# Nanobody variants against the KH-like domain of GTPase Der

The starting design was a 116-residue nanobody (VHH) that rested all three CDRs on a largely helical surface of its target, the KH-like domain of GTPase Der from Hyphomonas neptunium. All structures and binding outcomes were computed, and experiments might show otherwise.

Target sequence: ARAKTGDLNRWLRHTVEHHPPPSVQGKRIKPRYMAQMKARPPTFVLIASRGDQMPEGYKRYLVNGIREAFDMHGVPIRLFVRQGK

Starting nanobody: QLQLVESGGGLVQAGGSMRLSCAASGTSRILSMGWHRQAPGKQRELVAKITDFIIRYDDSVKGRFTISRDNTKNTVYLQMNSLKVEDTAVYYCAAETVVNTTRTYWGQGTQVTVSS

Residues are numbered sequentially along each chain, not by an antibody scheme. CDR1 touched target His14, His18 and Glu68. CDR2 lay across target Asp7, Trp11, Glu68 to Asp71, and His73, while CDR3 met target Tyr61, Asn64 and Glu68. This design served as the first running best.

## 1. Thr101→Tyr

Binder Thr101, in CDR3, only grazed target Asn64. Its mutation to tyrosine improved predicted binding relative to the running best. The new side chain lay against target Tyr61, Asn64 and Gly65 and hydrogen-bonded to Tyr61, as did the backbone of binder Val98. The larger residue probably covered helix surface that threonine could not reach, and it was carried forward.

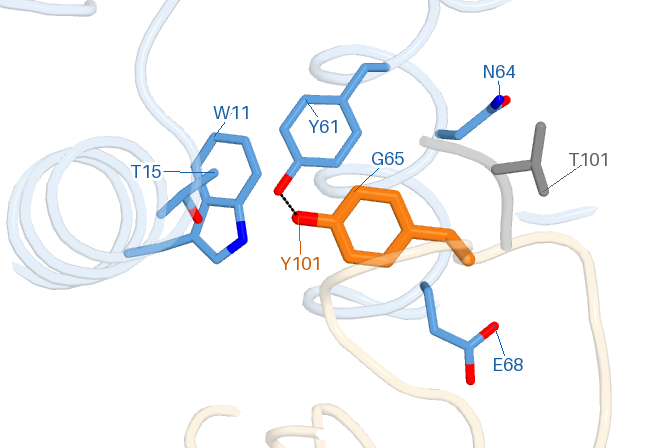
Thr101→Tyr, with the old binder laid onto the new pose, showing the old side chain in gray, the new one in orange and target residues including Tyr61, Asn64 and Gly65 in blue. These views use one predicted model apiece and draw its polar contacts as dashes; the description keeps to bonds found in a majority of the models.

## 2. Thr51→Ile

In CDR2, Thr51 touched target Ala69 and hydrogen-bonded to its backbone. The isoleucine variant was predicted to be a far poorer binder than the running best. It could not be placed reliably on the target, but isoleucine lacks a hydroxyl and adds bulk, so a lost hydrogen bond and crowding were plausible causes.

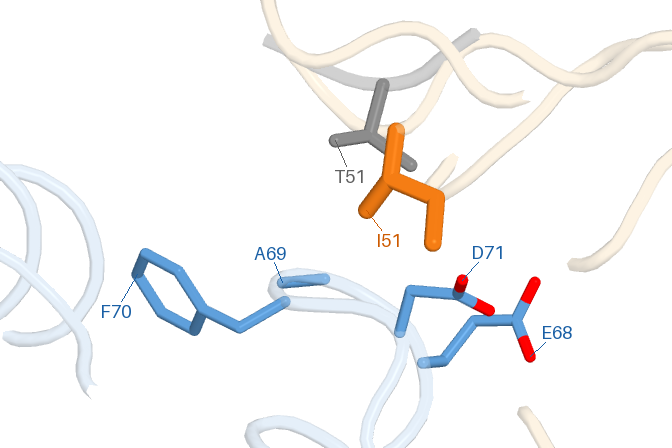
Thr51→Ile, laid onto the earlier design's pose, beside target Glu68, Ala69, Phe70 and Asp71.

## 3. Leu31→Tyr

Leu31 of CDR1 rested against target Glu68 and Ala69. Tyrosine here made modelled binding much weaker. No dependable arrangement of the complex emerged, although the rigid ring may have been too large for the space beside the helix.

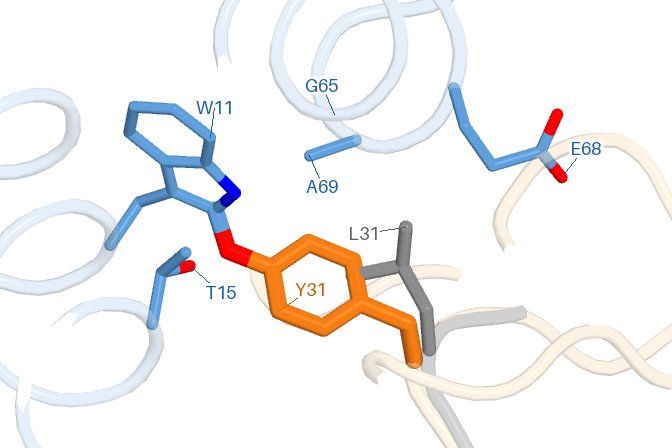
Leu31→Tyr near target Trp11, Glu68 and Ala69.

## 4. Arg56→His

Arg56 of CDR2 formed a salt bridge with Asp71 in a target loop. Histidine amounted to a loss for predicted binding. Its contacts remained uncertain, but a shorter, mostly uncharged side chain would be unlikely to keep that bridge.

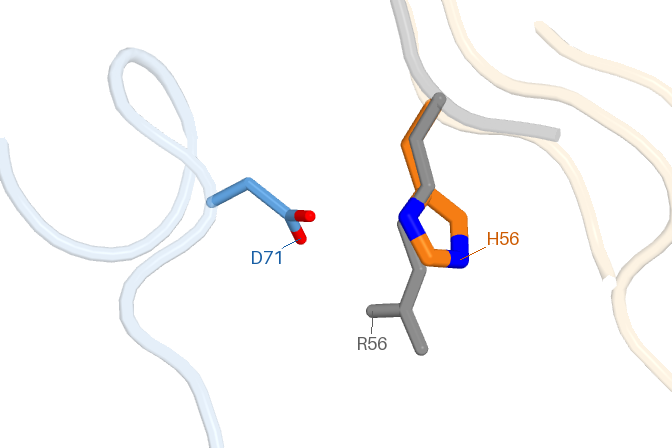
Arg56→His with target Asp71.

## 5. Phe53→Leu

Phe53 of CDR2 sat among target Asp7, Trp11, Ala69 and Phe70. Compared with the running best, leucine produced far looser computed binding. The variant had no well-defined pose. Leucine is hydrophobic but smaller, and probably could not replace a flat ring beside two aromatic target residues.

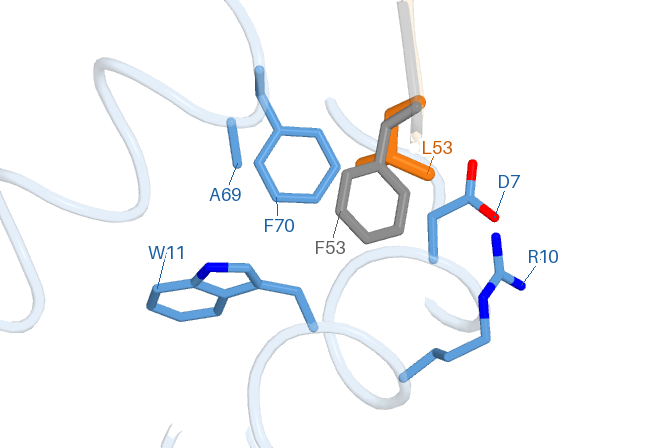
Phe53→Leu, overlaid on the earlier design's pose, among target Asp7, Trp11, Ala69 and Phe70.

## 6. Phe53→Asn

Binder Phe53, packed against target Trp11 and Phe70, was next mutated to asparagine. The result was much poorer predicted binding, again without a trustworthy pose. A small polar amide would be expected to give up ring packing and to be costly to bury.

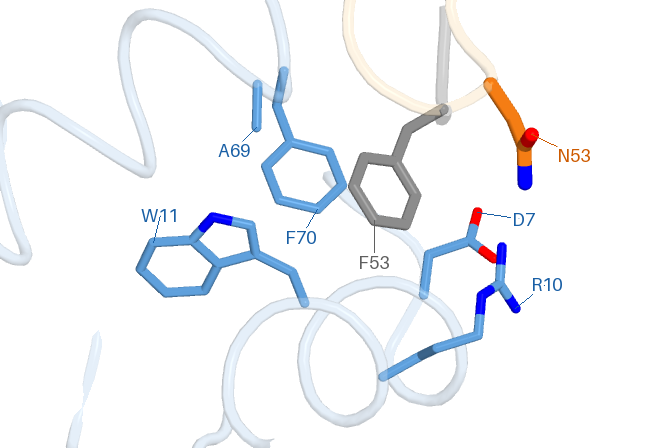
Phe53→Asn, overlaid on the earlier design's pose, near target Trp11, Ala69 and Phe70.

## 7. Phe53→Asn, Arg56→His and Glu96→Tyr

This variant replaced the binder's ring at target Trp11 and Phe70, its salt bridge to target Asp71, and Glu96 of CDR3, which lay close to target Glu68. Predicted binding was greatly weakened relative to the running best, and the complex was poorly defined. The two CDR2 mutations had each been harmful alone, so the effect of Tyr96 could not be read.

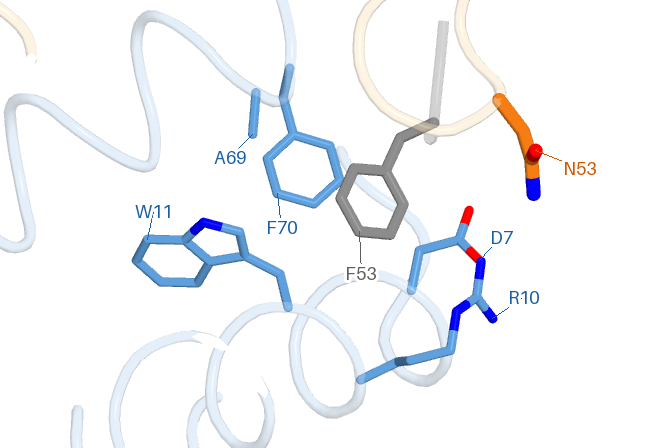
Phe53→Asn in this variant, laid onto the earlier design's pose, with target Asp7, Trp11 and Phe70.

## 8. Tyr101→Leu

Binder Tyr101 covered target Tyr61, Asn64 and Gly65 and hydrogen-bonded to Tyr61. The leucine variant was predicted to be about on par with the running best. It touched the same residues without the hydrogen bond, suggesting that packing mattered more than the hydroxyl. Tyr101 was retained.

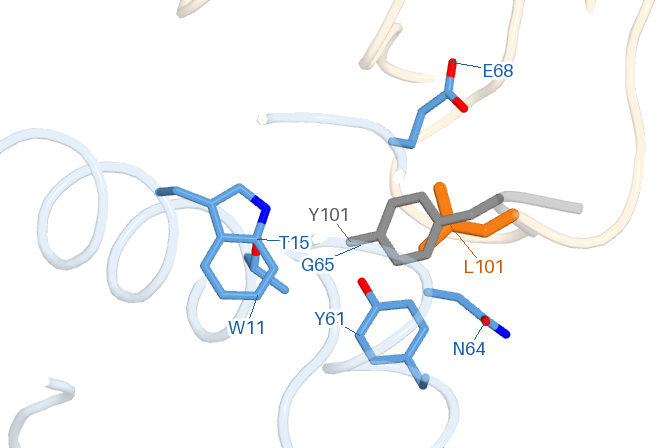
Tyr101→Leu beside target Tyr61, Asn64 and Gly65.

## 9. Glu96→Arg

Binder Glu96 pressed against target Glu68, bringing two negative charges together. Arginine made computed binding much stronger. It formed a salt bridge with Glu68, so one mutation probably both removed a repulsion and added an attraction. This variant became the running best.

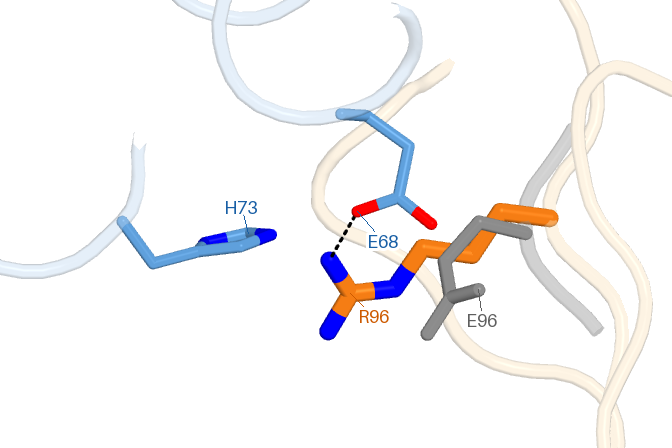
Glu96→Arg with target Glu68 and His73.

## 10. Ser32→Leu, Ile54→Leu and Tyr101→Met

In the binder, Ser32 of CDR1 hydrogen-bonded to target Glu68, Ile54 of CDR2 touched target Phe70 and Asp71, and Tyr101 covered target Tyr61, Asn64 and Gly65. Together, the mutations were a loss for predicted binding.

Leu54 and Met101 kept their packing partners, but Leu32 lost the hydrogen bond and scarcely reached Glu68. Binder Lys49 also lost its salt bridge to target Glu68 and its hydrogen bond to target His73. Disruption of this polar network was the likeliest cause, although no mutation was isolated.

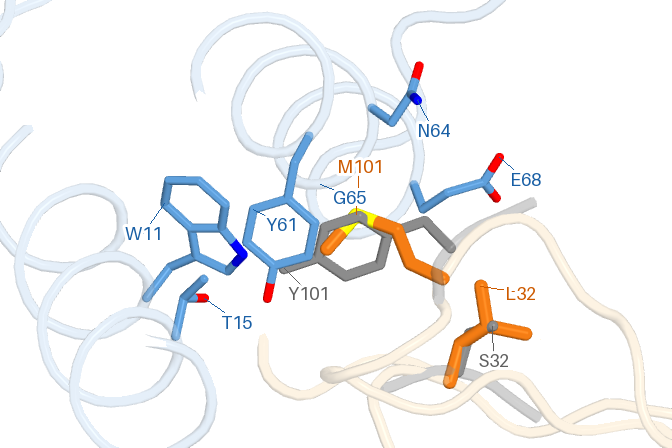
Tyr101→Met and Ser32→Leu near target Tyr61, Asn64, Gly65 and Glu68.

## 11. Phe53→Met

Methionine replaced binder Phe53, which still contacted target Asp7, Trp11, Ala69 and Phe70. This produced far looser modelled binding than the running best. Met53 reached all the same residues, and only the contact of binder Ile54 with target Phe70 was lost. The contacts hardly explained so large a drop; a flexible chain may have fitted less snugly than a ring.

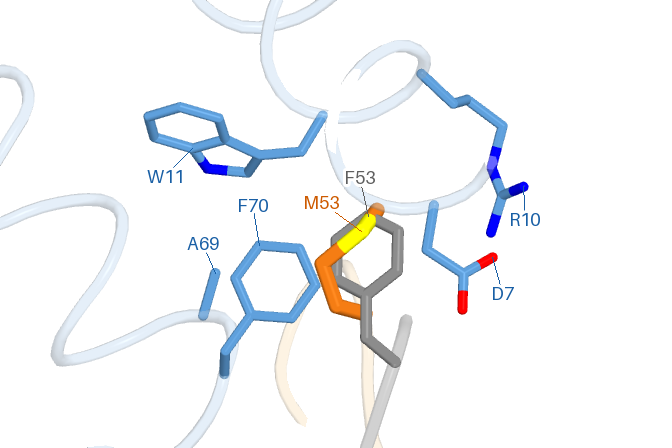
Phe53→Met among target Asp7, Trp11, Ala69 and Phe70.

## 12. Ile54→Ser

Binder Ile54 leaned on target Phe70 and Asp71. The outcome with serine was improved predicted binding. Ser54 still touched Phe70 and gained a hydrogen bond to the backbone of target Ala69, although binder Lys49 lost its salt bridge to Asp71. A small polar residue may have suited this spot beside a charged loop better than a hydrophobic one. Ser54 was carried forward.

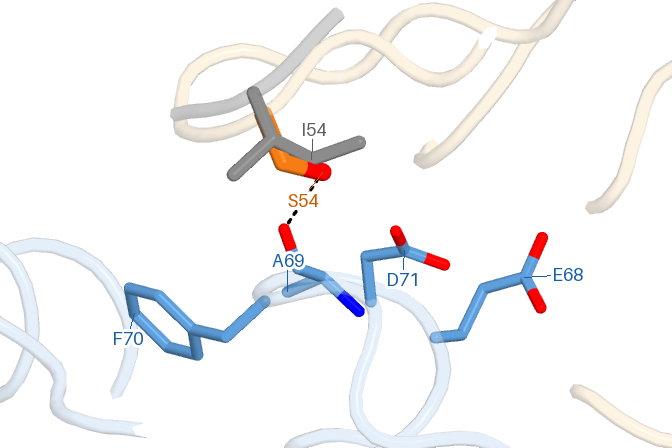
Ile54→Ser beside target Ala69, Phe70 and Asp71.

## 13. Arg29→Pro, Leu31→Ala and Tyr101→Phe

Arg29 of CDR1 now hydrogen-bonded to target His18, binder Leu31 touched target Glu68 and Ala69, and binder Tyr101 lay on target Tyr61, Asn64 and Gly65. With all three mutated, computed binding improved relative to the running best.

Pro29 rested on His18, Ala31 made no lasting contact, and Phe101 extended its packing to target Trp11 and Thr15. Binder Val98 and Thr102 gained contacts with target Thr15 and Asn64, respectively. Trimming position 31 and removing the hydroxyl may have let CDR3 settle closer, but credit could not be divided. All three mutations were kept.

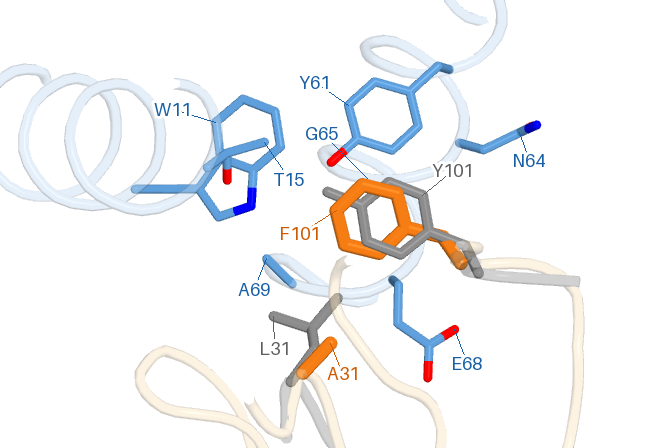
Tyr101→Phe and Leu31→Ala with target Trp11, Thr15, Tyr61, Glu68 and Ala69.

## 14. Pro29→Thr

Binder Pro29 contacted target His18. The threonine variant was expected to bind about as well as the running best. Thr29 made the same contact, suggesting that proline's rigidity was not needed. Pro29 stayed.

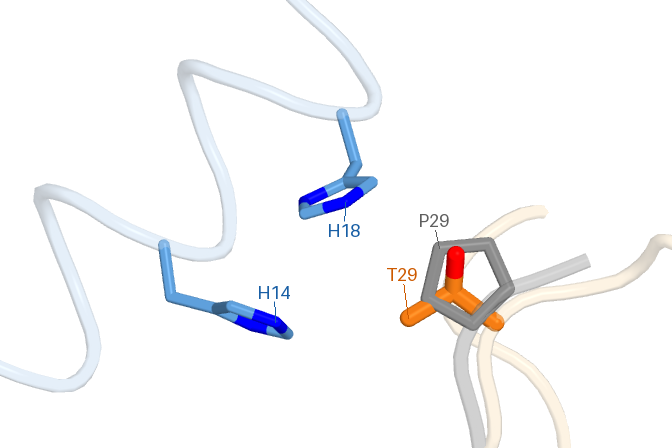
Pro29→Thr near target His14 and His18.

## 15. Ser54→Lys, Arg56→Lys and Phe101→Tyr

Binder Ser54 hydrogen-bonded to the backbone of target Ala69, Arg56 paired with target Asp71, and Phe101 spanned target Trp11, Thr15, Tyr61, Asn64 and Gly65. The combined mutations made predicted binding no different to any clear degree.

Lys54 exchanged the hydrogen bond for contact with target Phe70 and Asp71, Lys56 kept the salt bridge, and Tyr101 hydrogen-bonded to Trp11 and Thr15. Binder Lys49 lost its bond to target His73. Each change may have been neutral, or gains may have offset losses. The running best was retained.

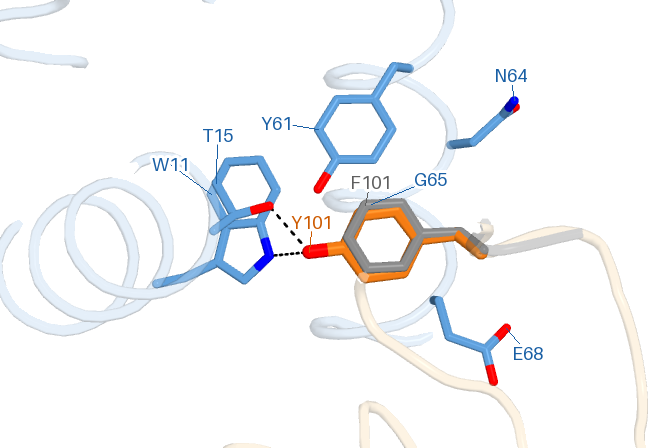
Phe101→Tyr among target Trp11, Thr15, Tyr61 and Glu68.

## 16. Phe53→Ile

Binder Phe53 remained seated against target Asp7, Trp11, Ala69 and Phe70. Isoleucine was a large loss for modelled binding. It touched only Asp7 and Phe70, probably because its short, branched side chain could not span the site. Phe53 was kept.

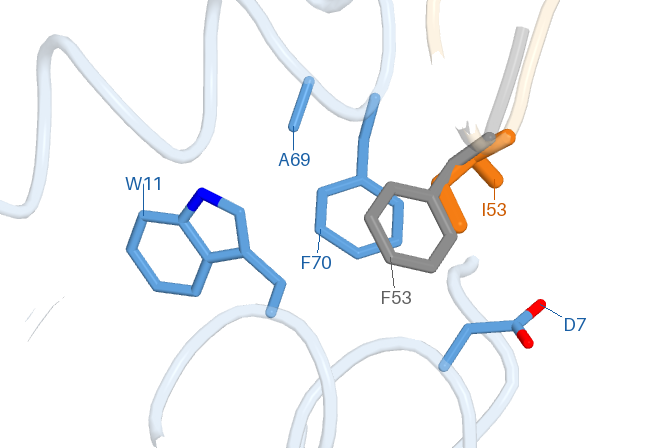
Phe53→Ile with target Asp7, Trp11, Ala69 and Phe70.

## Final design and target preferences

The best design overall was variant 13, which was predicted to bind far better than the start and had a confidently modelled interface. It carried Arg29→Pro, Leu31→Ala, Ile54→Ser, Glu96→Arg and Thr101→Phe.

Final nanobody: QLQLVESGGGLVQAGGSMRLSCAASGTSPIASMGWHRQAPGKQRELVAKITDFSIRYDDSVKGRFTISRDNTKNTVYLQMNSLKVEDTAVYYCAARTVVNFTRTYWGQGTQVTVSS

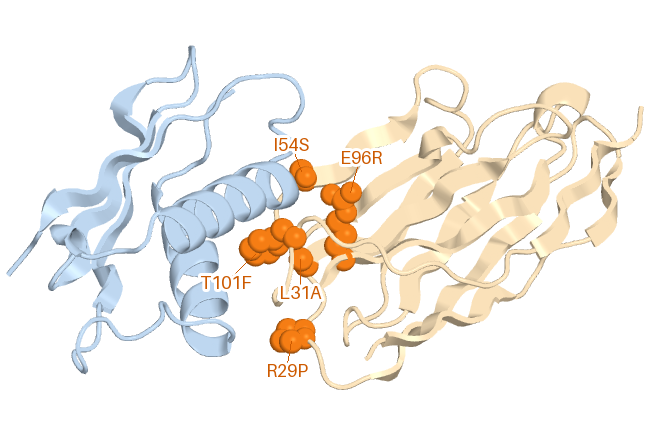
The final complex, with the target in pale blue, the binder in pale orange and side chains that differ from the start as orange spheres.

The predictions most strongly favored phenylalanine at binder position 53, against target Trp11 and Phe70, threonine at 51, bonded to the backbone of target Ala69, and arginine at 96, opposite target Glu68. Binder Ser32 and Lys49 completed the polar network around Glu68, though neither was varied alone.

They also favored a long, positive side chain at 56 to meet target Asp71, and a sizeable, mostly nonpolar one at 101 to cover target Tyr61, Asn64 and Gly65. Serine was preferred to isoleucine at 54, although lysine was tolerated in combination, and position 29 accepted proline or threonine.

By these predictions, a binder should avoid a non-aromatic residue at 53, isoleucine at 51, a bulky ring at 31, loss of the charge at 56, and an acidic residue facing target Glu68.